Researcher: Which surface of the target, an HPr family phosphocarrier protein from Bacillaceae, does this nanobody cover?

The target sequence is: MILSQIIVNIPRGLQARNTCRLYVIASSFECNIHIIYKGITCEMDLMDIMNLNVLERDELTLVANGKDEKDAISTLKKFLSEGKFSFNNN

The starting nanobody is: QVQLQESGGGLVQAGSSLRLACAATGSISSILRIGWYRQAPGKQRGMVAIINIFGVTRYADSVKGRFTISRDNAKNTVYLQMNSLKPEDTATYYCHAKSTSGSGSSLGPESYWGQGTQVTVSS

Predicted starting complex, target first:
Amino acid sequence: MILSQIIVNIPRGLQARNTCRLYVIASSFECNIHIIYKGITCEMDLMDIMNLNVLERDELTLVANGKDEKDAISTLKKFLSEGKFSFNNN
Amino acid sequence: QVQLQESGGGLVQAGSSLRLACAATGSISSILRIGWYRQAPGKQRGMVAIINIFGVTRYADSVKGRFTISRDNAKNTVYLQMNSLKPEDTATYYCHAKSTSGSGSSLGPESYWGQGTQVTVSS
Repeated sequence: MILSQIIVNIPRGLQARNTCRLYVIASSFECNIHIIYKGITCEMDLMDIMNLNVLERDELTLVANGKDEKDAISTLKKFLSEGKFSFNNN
Repeated sequence: QVQLQESGGGLVQAGSSLRLACAATGSISSILRIGWYRQAPGKQRGMVAIINIFGVTRYADSVKGRFTISRDNAKNTVYLQMNSLKPEDTATYYCHAKSTSGSGSSLGPESYWGQGTQVTVSS
């Protein structure tokens, strides 16, 4: 299990498109992933994450538990903290 | 609906190589993760090698250094190069994919399985 505190540094925070991207990234890994934001625990569910209303410069905690938890946290951190998003289909 | 078709299995001598292919067809939005699982008679199906949409790979310890997974995104095909085959690698090899339909949270990612291809390694 890995907990990682992250400052969100993507334009518009976790709005519509960015929440979809987060969901896709998280779903590509085997491990269980959830978010803690302002004391609220949120599972990896598209509507629930959008309802958190996470803004740019907000802090959240990622929690990953499973075989690929290190790779999952690394990939999600690049997306959330650095704005890095790259994959090779759609 | 995604269909997975495996090919490349067969009967080989120990120490030989085989290359498996899994072609994905149908209504494909995004293949989030794809790879190979294997099942020998009387054993549970186990992960062999997987690759996700970001190119992150994971291998079973028993195949590390001998097997290599690769992906051709243009053809929606994944390959498993199996080198230095051992009798204990004998199994039915199944392709598995986790893919979205693109319809949002109500449909979510779904699991799809191929029919399997037999790999038999004789001593």

Modeller: It covers the helix running from Tyr23 to Ser28, the following loop with Phe29 and Glu30, a stretch from Lys67 to Thr75, and the tail around Phe87. Numbering is sequential along each chain, not an antibody scheme. Every structure and outcome here is computed, and none is measured.

Researcher: What about L32Y+V56K? The binder's Leu32, in CDR1, rests on the target's Ser27 and Ser28, while Val56, in CDR2, meets Phe29 and Asp71.

Modeller: The pair is a large predicted loss, with no reliable bound arrangement. Tyrosine may be too bulky, or lysine may suit Phe29 poorly, but their effects cannot be separated.

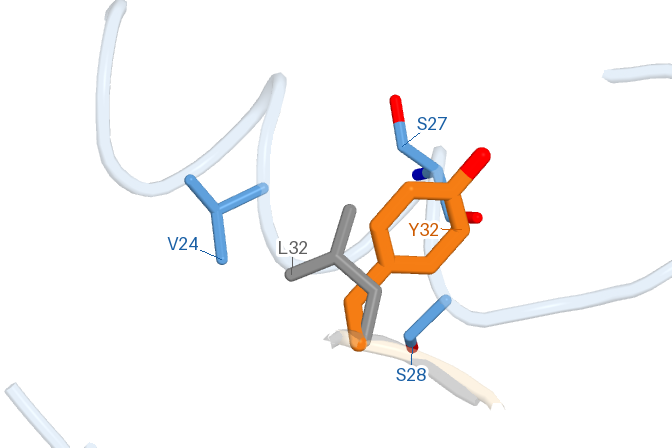
L32Y, laid onto the parent's pose, near target Val24, Ser27 and Ser28, with the old side chain gray, the new one orange and target residues blue. Throughout, dashed lines are the polar contacts of just the one model drawn; the text goes by what most predictions agree on, which may be fewer bonds.

Researcher: And F54M+G102P? Phe54 in CDR2 contacts the target's Ile25, Ser28, Phe29, Thr75, Ser86 and Phe87; Gly102 in CDR3 has no lasting contact.

Modeller: This design is expected to enhance affinity and becomes the parent sequence. Met54 lies against Ile25, Thr75 and Phe85, while Pro102 makes no consistent contact. The binder's Asn52 gains a hydrogen bond to Ser28, though Pro109 loses its packing on Tyr23. Flexible methionine may fit this greasy patch better, but this design alone cannot assign the credit.

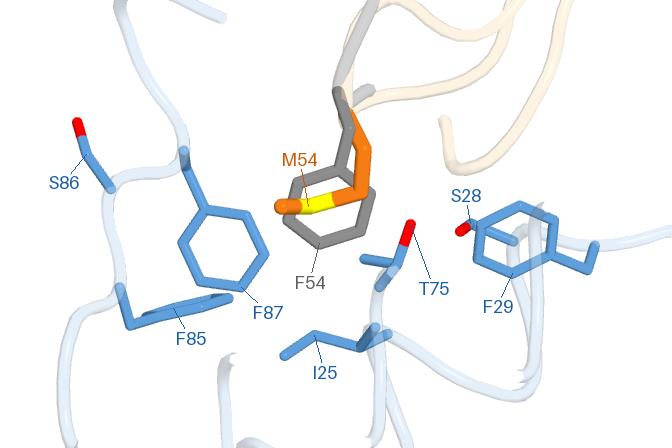
F54M among target Ile25, Ser28, Phe29, Thr75, Phe85, Ser86 and Phe87.

Researcher: What does L32I do to the contact with the target's Ser27 and Ser28?

Modeller: The calculation favors it, so it joins the parent sequence. Ile32 touches the same serines, and the binder's Met54 adds Phe87. Branching nearer the backbone may seat the loop better without adding bulk.

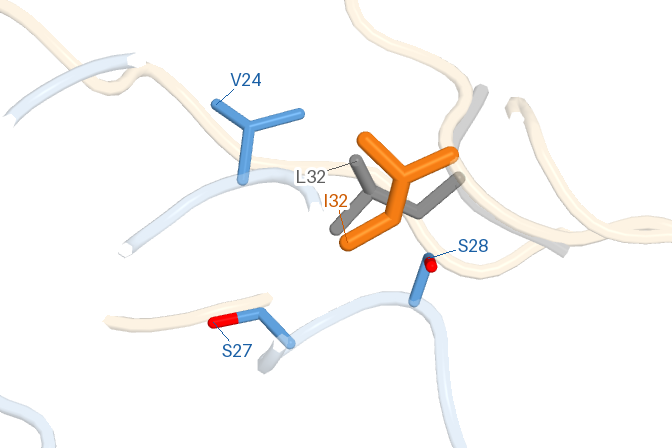
L32I near target Val24, Ser27 and Ser28.

Researcher: Ile53 in CDR2 leans on the target's Phe87, and its backbone hydrogen-bonds to that of Asn88. How does I53M fare?

Modeller: It is predicted to be very harmful, and no convincing complex emerges. Isoleucine's compact, branched shape probably matters beside the target's tail, beyond simple hydrophobicity.

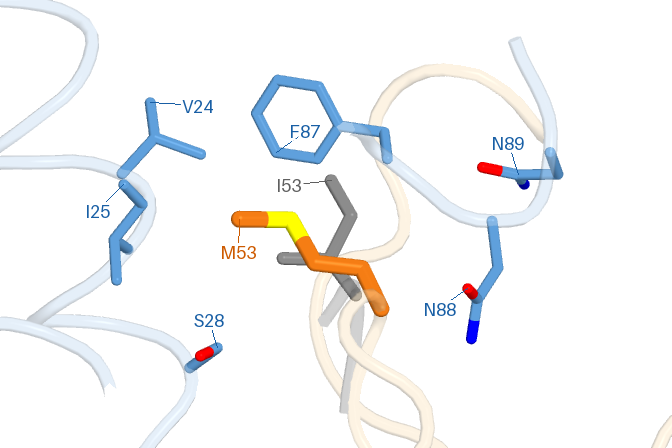
I53M near target Val24, Ile25, Ser28, Phe87 and Asn88.

Researcher: And I51H, at a CDR2 residue with no regular target contact?

Modeller: It is predicted to be harmless but no improvement, so the parent sequence stands. His51 only grazes the target's Asn88 and Asn90, and Met54 loses Phe85.

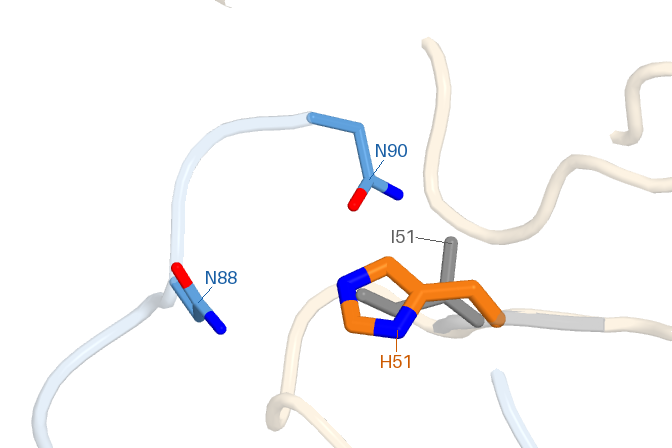
I51H near target Asn88 and Asn90.

Researcher: Thr57 in CDR2 just brushes the target's Asp71. What follows from T57Y?

Modeller: A predicted loss, so Thr57 stays. The tyrosine finds no stable partner on the target, and the contacts do not explain the decline.

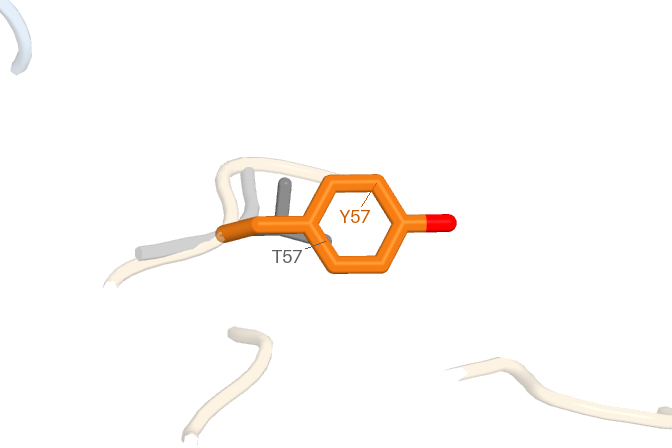
T57Y, with no target residue close enough to be drawn.

Researcher: Arg33 in CDR1 hydrogen-bonds to the target backbone at Ser28 and Phe29 and lies against Glu30. What about R33K?

Modeller: It is expected to reduce affinity sharply, and the binder has no dependable placement. Lysine keeps the charge, so the likely requirement is arginine's broad guanidinium group, which can donate to several backbone carbonyls at once.

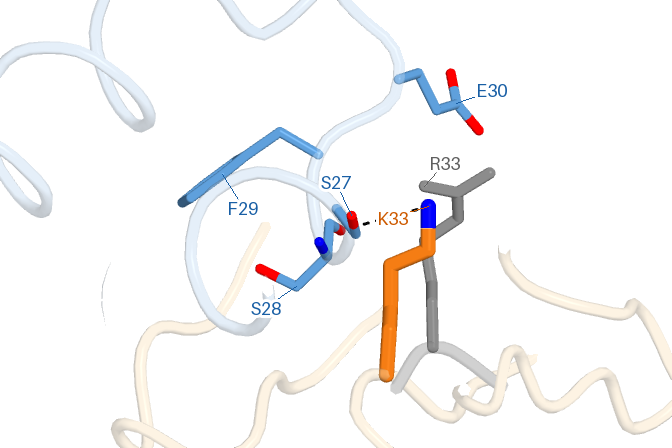
R33K near target Ser27, Ser28, Phe29 and Glu30.

Researcher: Consider I53Y+P102L. The binder's Ile53 engages Phe87 and Asn88, while Pro102 skims the target's Cys20 and Val24.

Modeller: The calculation strongly disfavors the pair and settles on no trustworthy complex. Losing Ile53 is a plausible cause, given I53M, but P102L may contribute.

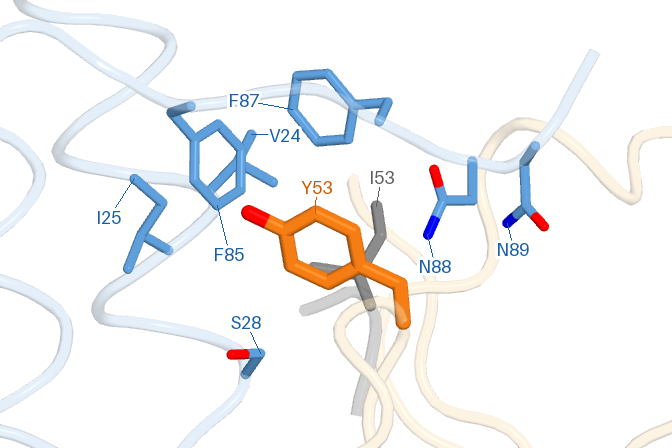
I53Y near target Val24, Ile25, Ser28, Phe85, Phe87 and Asn88.

Researcher: Pro109 in CDR3 now makes only glancing contact with the target's Tyr23. What does P109L do?

Modeller: It brings a predicted gain and enters the parent sequence. Leu109 packs against Ser27, and the binder's Leu107 now rests on Tyr23 and hydrogen-bonds to it through its own backbone. Removing proline's constraint probably lets CDR3 settle against the helix.

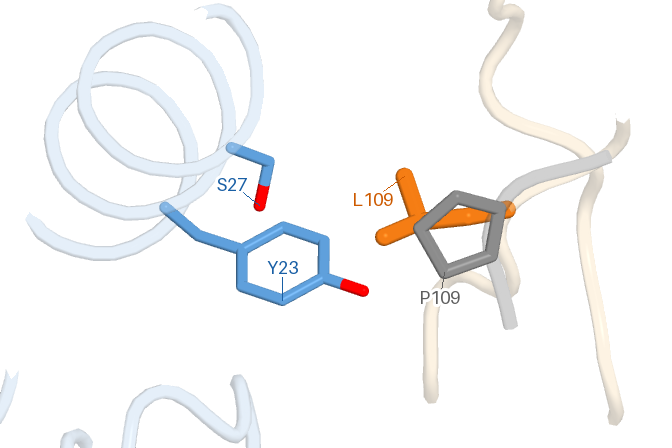
P109L near target Tyr23 and Ser27.

Researcher: Arg58 in CDR2 forms a salt bridge with the target's Glu30 and lies along Lys67. And with R58H?

Modeller: The result is a large predicted loss. His58 hydrogen-bonds to the Lys67 backbone and touches Asp68, and the binder's Tyr37 bonds to Glu30. However, the salt bridge disappears, along with Ile50's contact with Glu30 and Arg33's bond to Ser28. A shorter, mostly neutral side chain seems a poor substitute beside this glutamate.

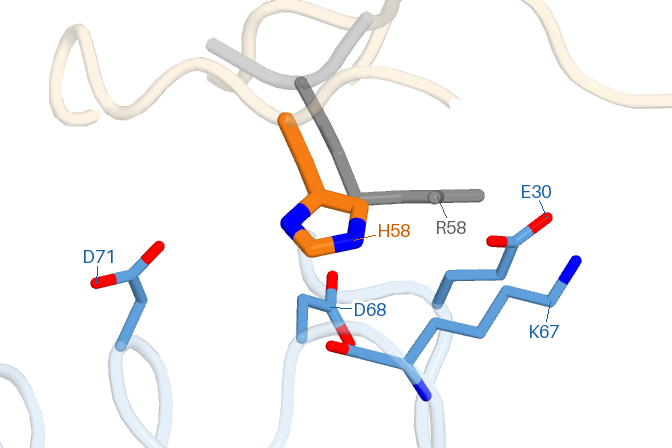
R58H near target Glu30, Lys67, Asp68 and Asp71.

Researcher: What of N52D, where the CDR2 asparagine sits against the target's Ser28 and hydrogen-bonds to it?

Modeller: That is predicted to be severely harmful, leaving no credible docked structure. Aspartate is similar in size, but it lacks the amide donor and probably places an unwelcome negative charge near the target's backbone carbonyls.

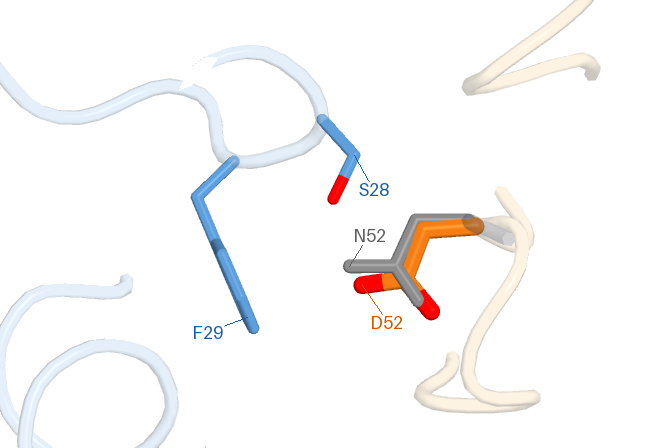
N52D, laid onto the parent's pose, near target Ser28 and Phe29.

Researcher: In the current parent sequence, Ile53 touches the target's Val24 as well as Phe87 and Asn88. How does I53F compare?

Modeller: It is expected to reduce affinity greatly. Phe53 lies against Val24, Ile25 and Ser28, giving up Phe87 and the backbone bond to Asn88. As with the other replacements, the larger side chain apparently cannot hold the tail as isoleucine does.

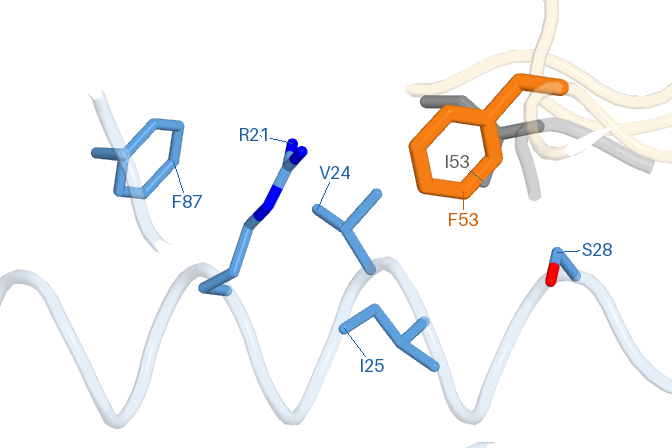
I53F near target Arg21, Val24, Ile25, Ser28 and Phe87.

Researcher: What about S105R+G108K in CDR3? Ser105 lightly touches the target's Leu46 and Met47, and Gly108 grazes Tyr23.

Modeller: Predicted affinity is about unchanged, and neither edit is kept. Arg105 lies on Met47, while Lys108 finds no consistent partner. The binder's Leu109 gains contact with Tyr23 as Leu107 loses its hydrogen bond there, so the changes may cancel.

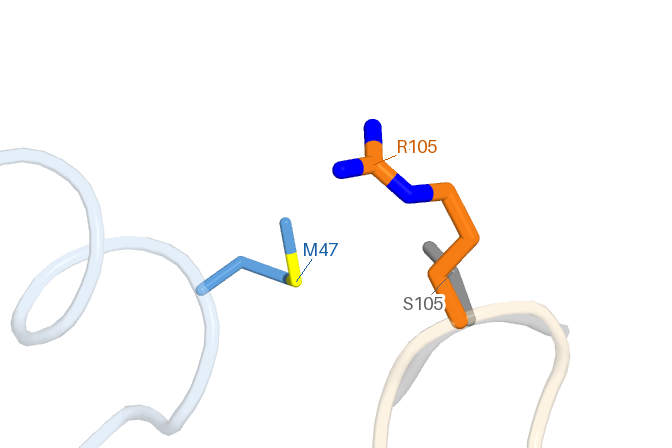
S105R near target Met47.

Researcher: The binder's Leu109 rests on the target's Ser27. What happens with L109F?

Modeller: The calculation is indifferent, so leucine remains. Phe109 reaches Tyr23 as well as Ser27, but Arg33 loses its packing against Glu30. This position seems to have room for either hydrophobic side chain.

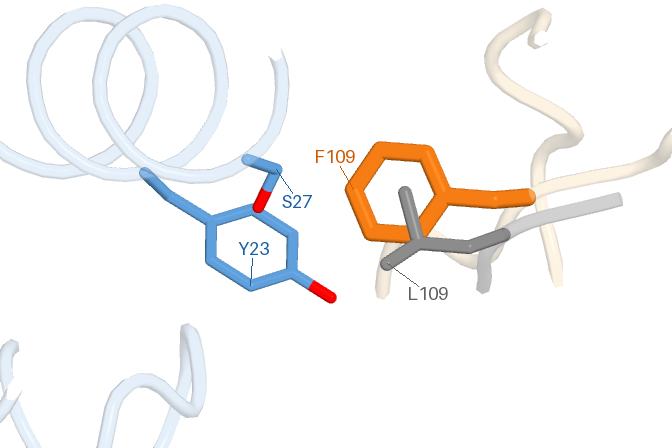
L109F near target Tyr23 and Ser27.

Researcher: M54F restores the binder's original residue, where methionine contacts Ile25, Thr75, Phe85 and Phe87. What is the outcome?

Modeller: It is heavily disfavored by the calculation. Phe54 trades Phe85 for Phe29, and hydrogen bonds vanish from the binder's Arg33 to Ser28, Ile53 to Asn88, and Leu107 to Tyr23. The rigid ring probably nudges the whole binder out of position. This single edit shows that methionine matters in the present background.

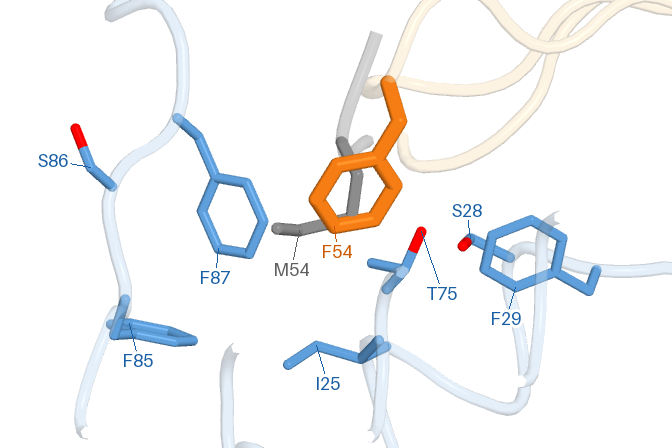
M54F among target Ile25, Ser28, Phe29, Thr75, Phe85, Ser86 and Phe87.

Researcher: And R33D, replacing the binder arginine that engages Ser28, Phe29 and Glu30?

Modeller: A steep predicted loss follows, with no well-defined complex. Aspartate cannot donate those hydrogen bonds and probably repels Glu30. Together with R33K, this suggests a need for arginine itself.

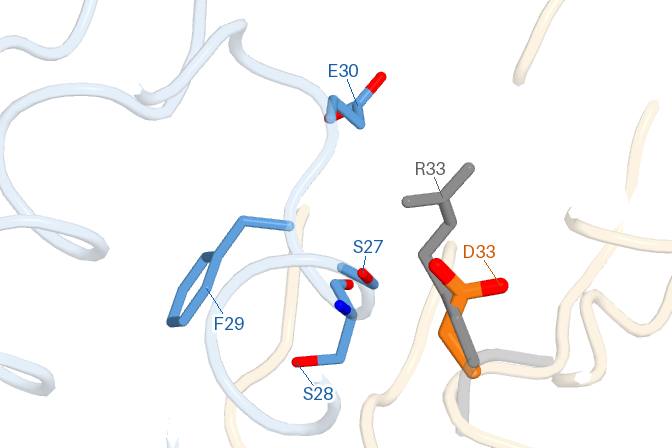
R33D, laid onto the parent's pose, near target Ser27, Ser28, Phe29 and Glu30.

Researcher: What does S105F do on its own, where the binder's serine skims Leu46 and Met47?

Modeller: It is predicted to be harmless, without benefit, and is not adopted. Phe105 only brushes the same target residues, so this position appears peripheral.

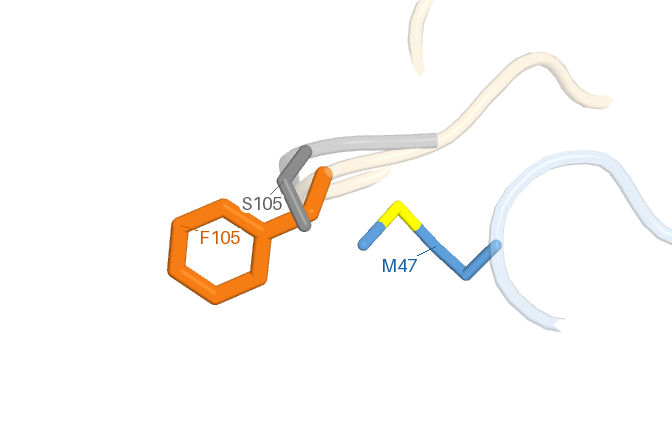
S105F near target Met47.

Researcher: How about N52R, at the binder asparagine that bonds to the target's Ser28?

Modeller: It is expected to reduce affinity. Arg52 bonds to the Ser28 backbone, touches Phe29 and forms a salt bridge with Asp68. Yet the binder's Arg33 loses its bond to Phe29, and both Arg33 and Ile50 lose their packing on Glu30. The long side chain likely crowds its neighbours, so a small neutral amide suits this spot better than either charge.

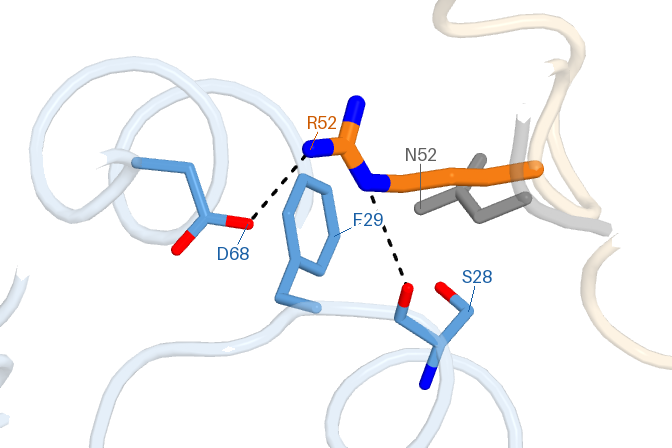
N52R near target Ser28, Phe29 and Asp68.

Researcher: Which design is best overall?

Modeller: The one carrying L32I+F54M+G102P+P109L, a large predicted gain over the start, with a confidently modelled interface.

Its sequence is: QVQLQESGGGLVQAGSSLRLACAATGSISSIIRIGWYRQAPGKQRGMVAIINIMGVTRYADSVKGRFTISRDNAKNTVYLQMNSLKPEDTATYYCHAKSTSPSGSSLGLESYWGQGTQVTVSS

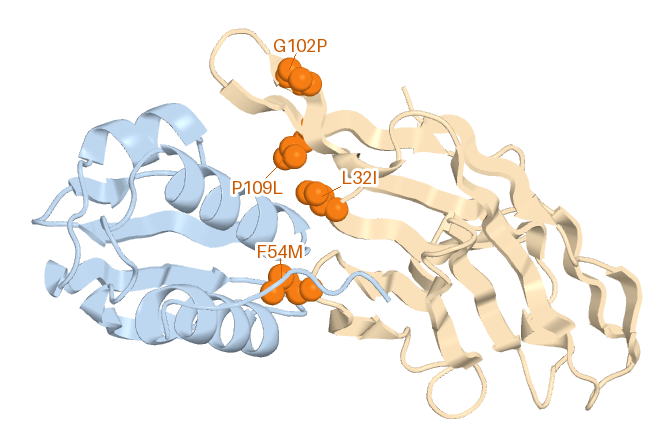
The whole final complex, with the target pale blue, the binder pale orange and the side chains that differ from the start as orange spheres.

Researcher: What does this target want from a binder?

Modeller: The predictions favor precise polar partners where the target's helix ends: binder Arg33 for the backbone of Ser28 and Phe29, a neutral Asn52 for Ser28, and Arg58 for Glu30. Beside these, they favor hydrophobic side chains of the proper shape: Ile32 on Ser27 and Ser28, branched Ile53 against Val24 and Phe87, and flexible Met54 among Ile25, Thr75, Phe85 and Phe87. In CDR3, leucine or phenylalanine suits position 109, with Leu107 lying on Tyr23, while binder positions 51 and 105 tolerate the edits tried without gain.

They disfavor aromatic rings at binder positions 53, 54 and 57, methionine at 53, a charge at 52, and replacing Arg33 or Arg58. New contacts bring no predicted benefit when they displace the hydrogen bonds and packing around the target's Ser28 to Glu30.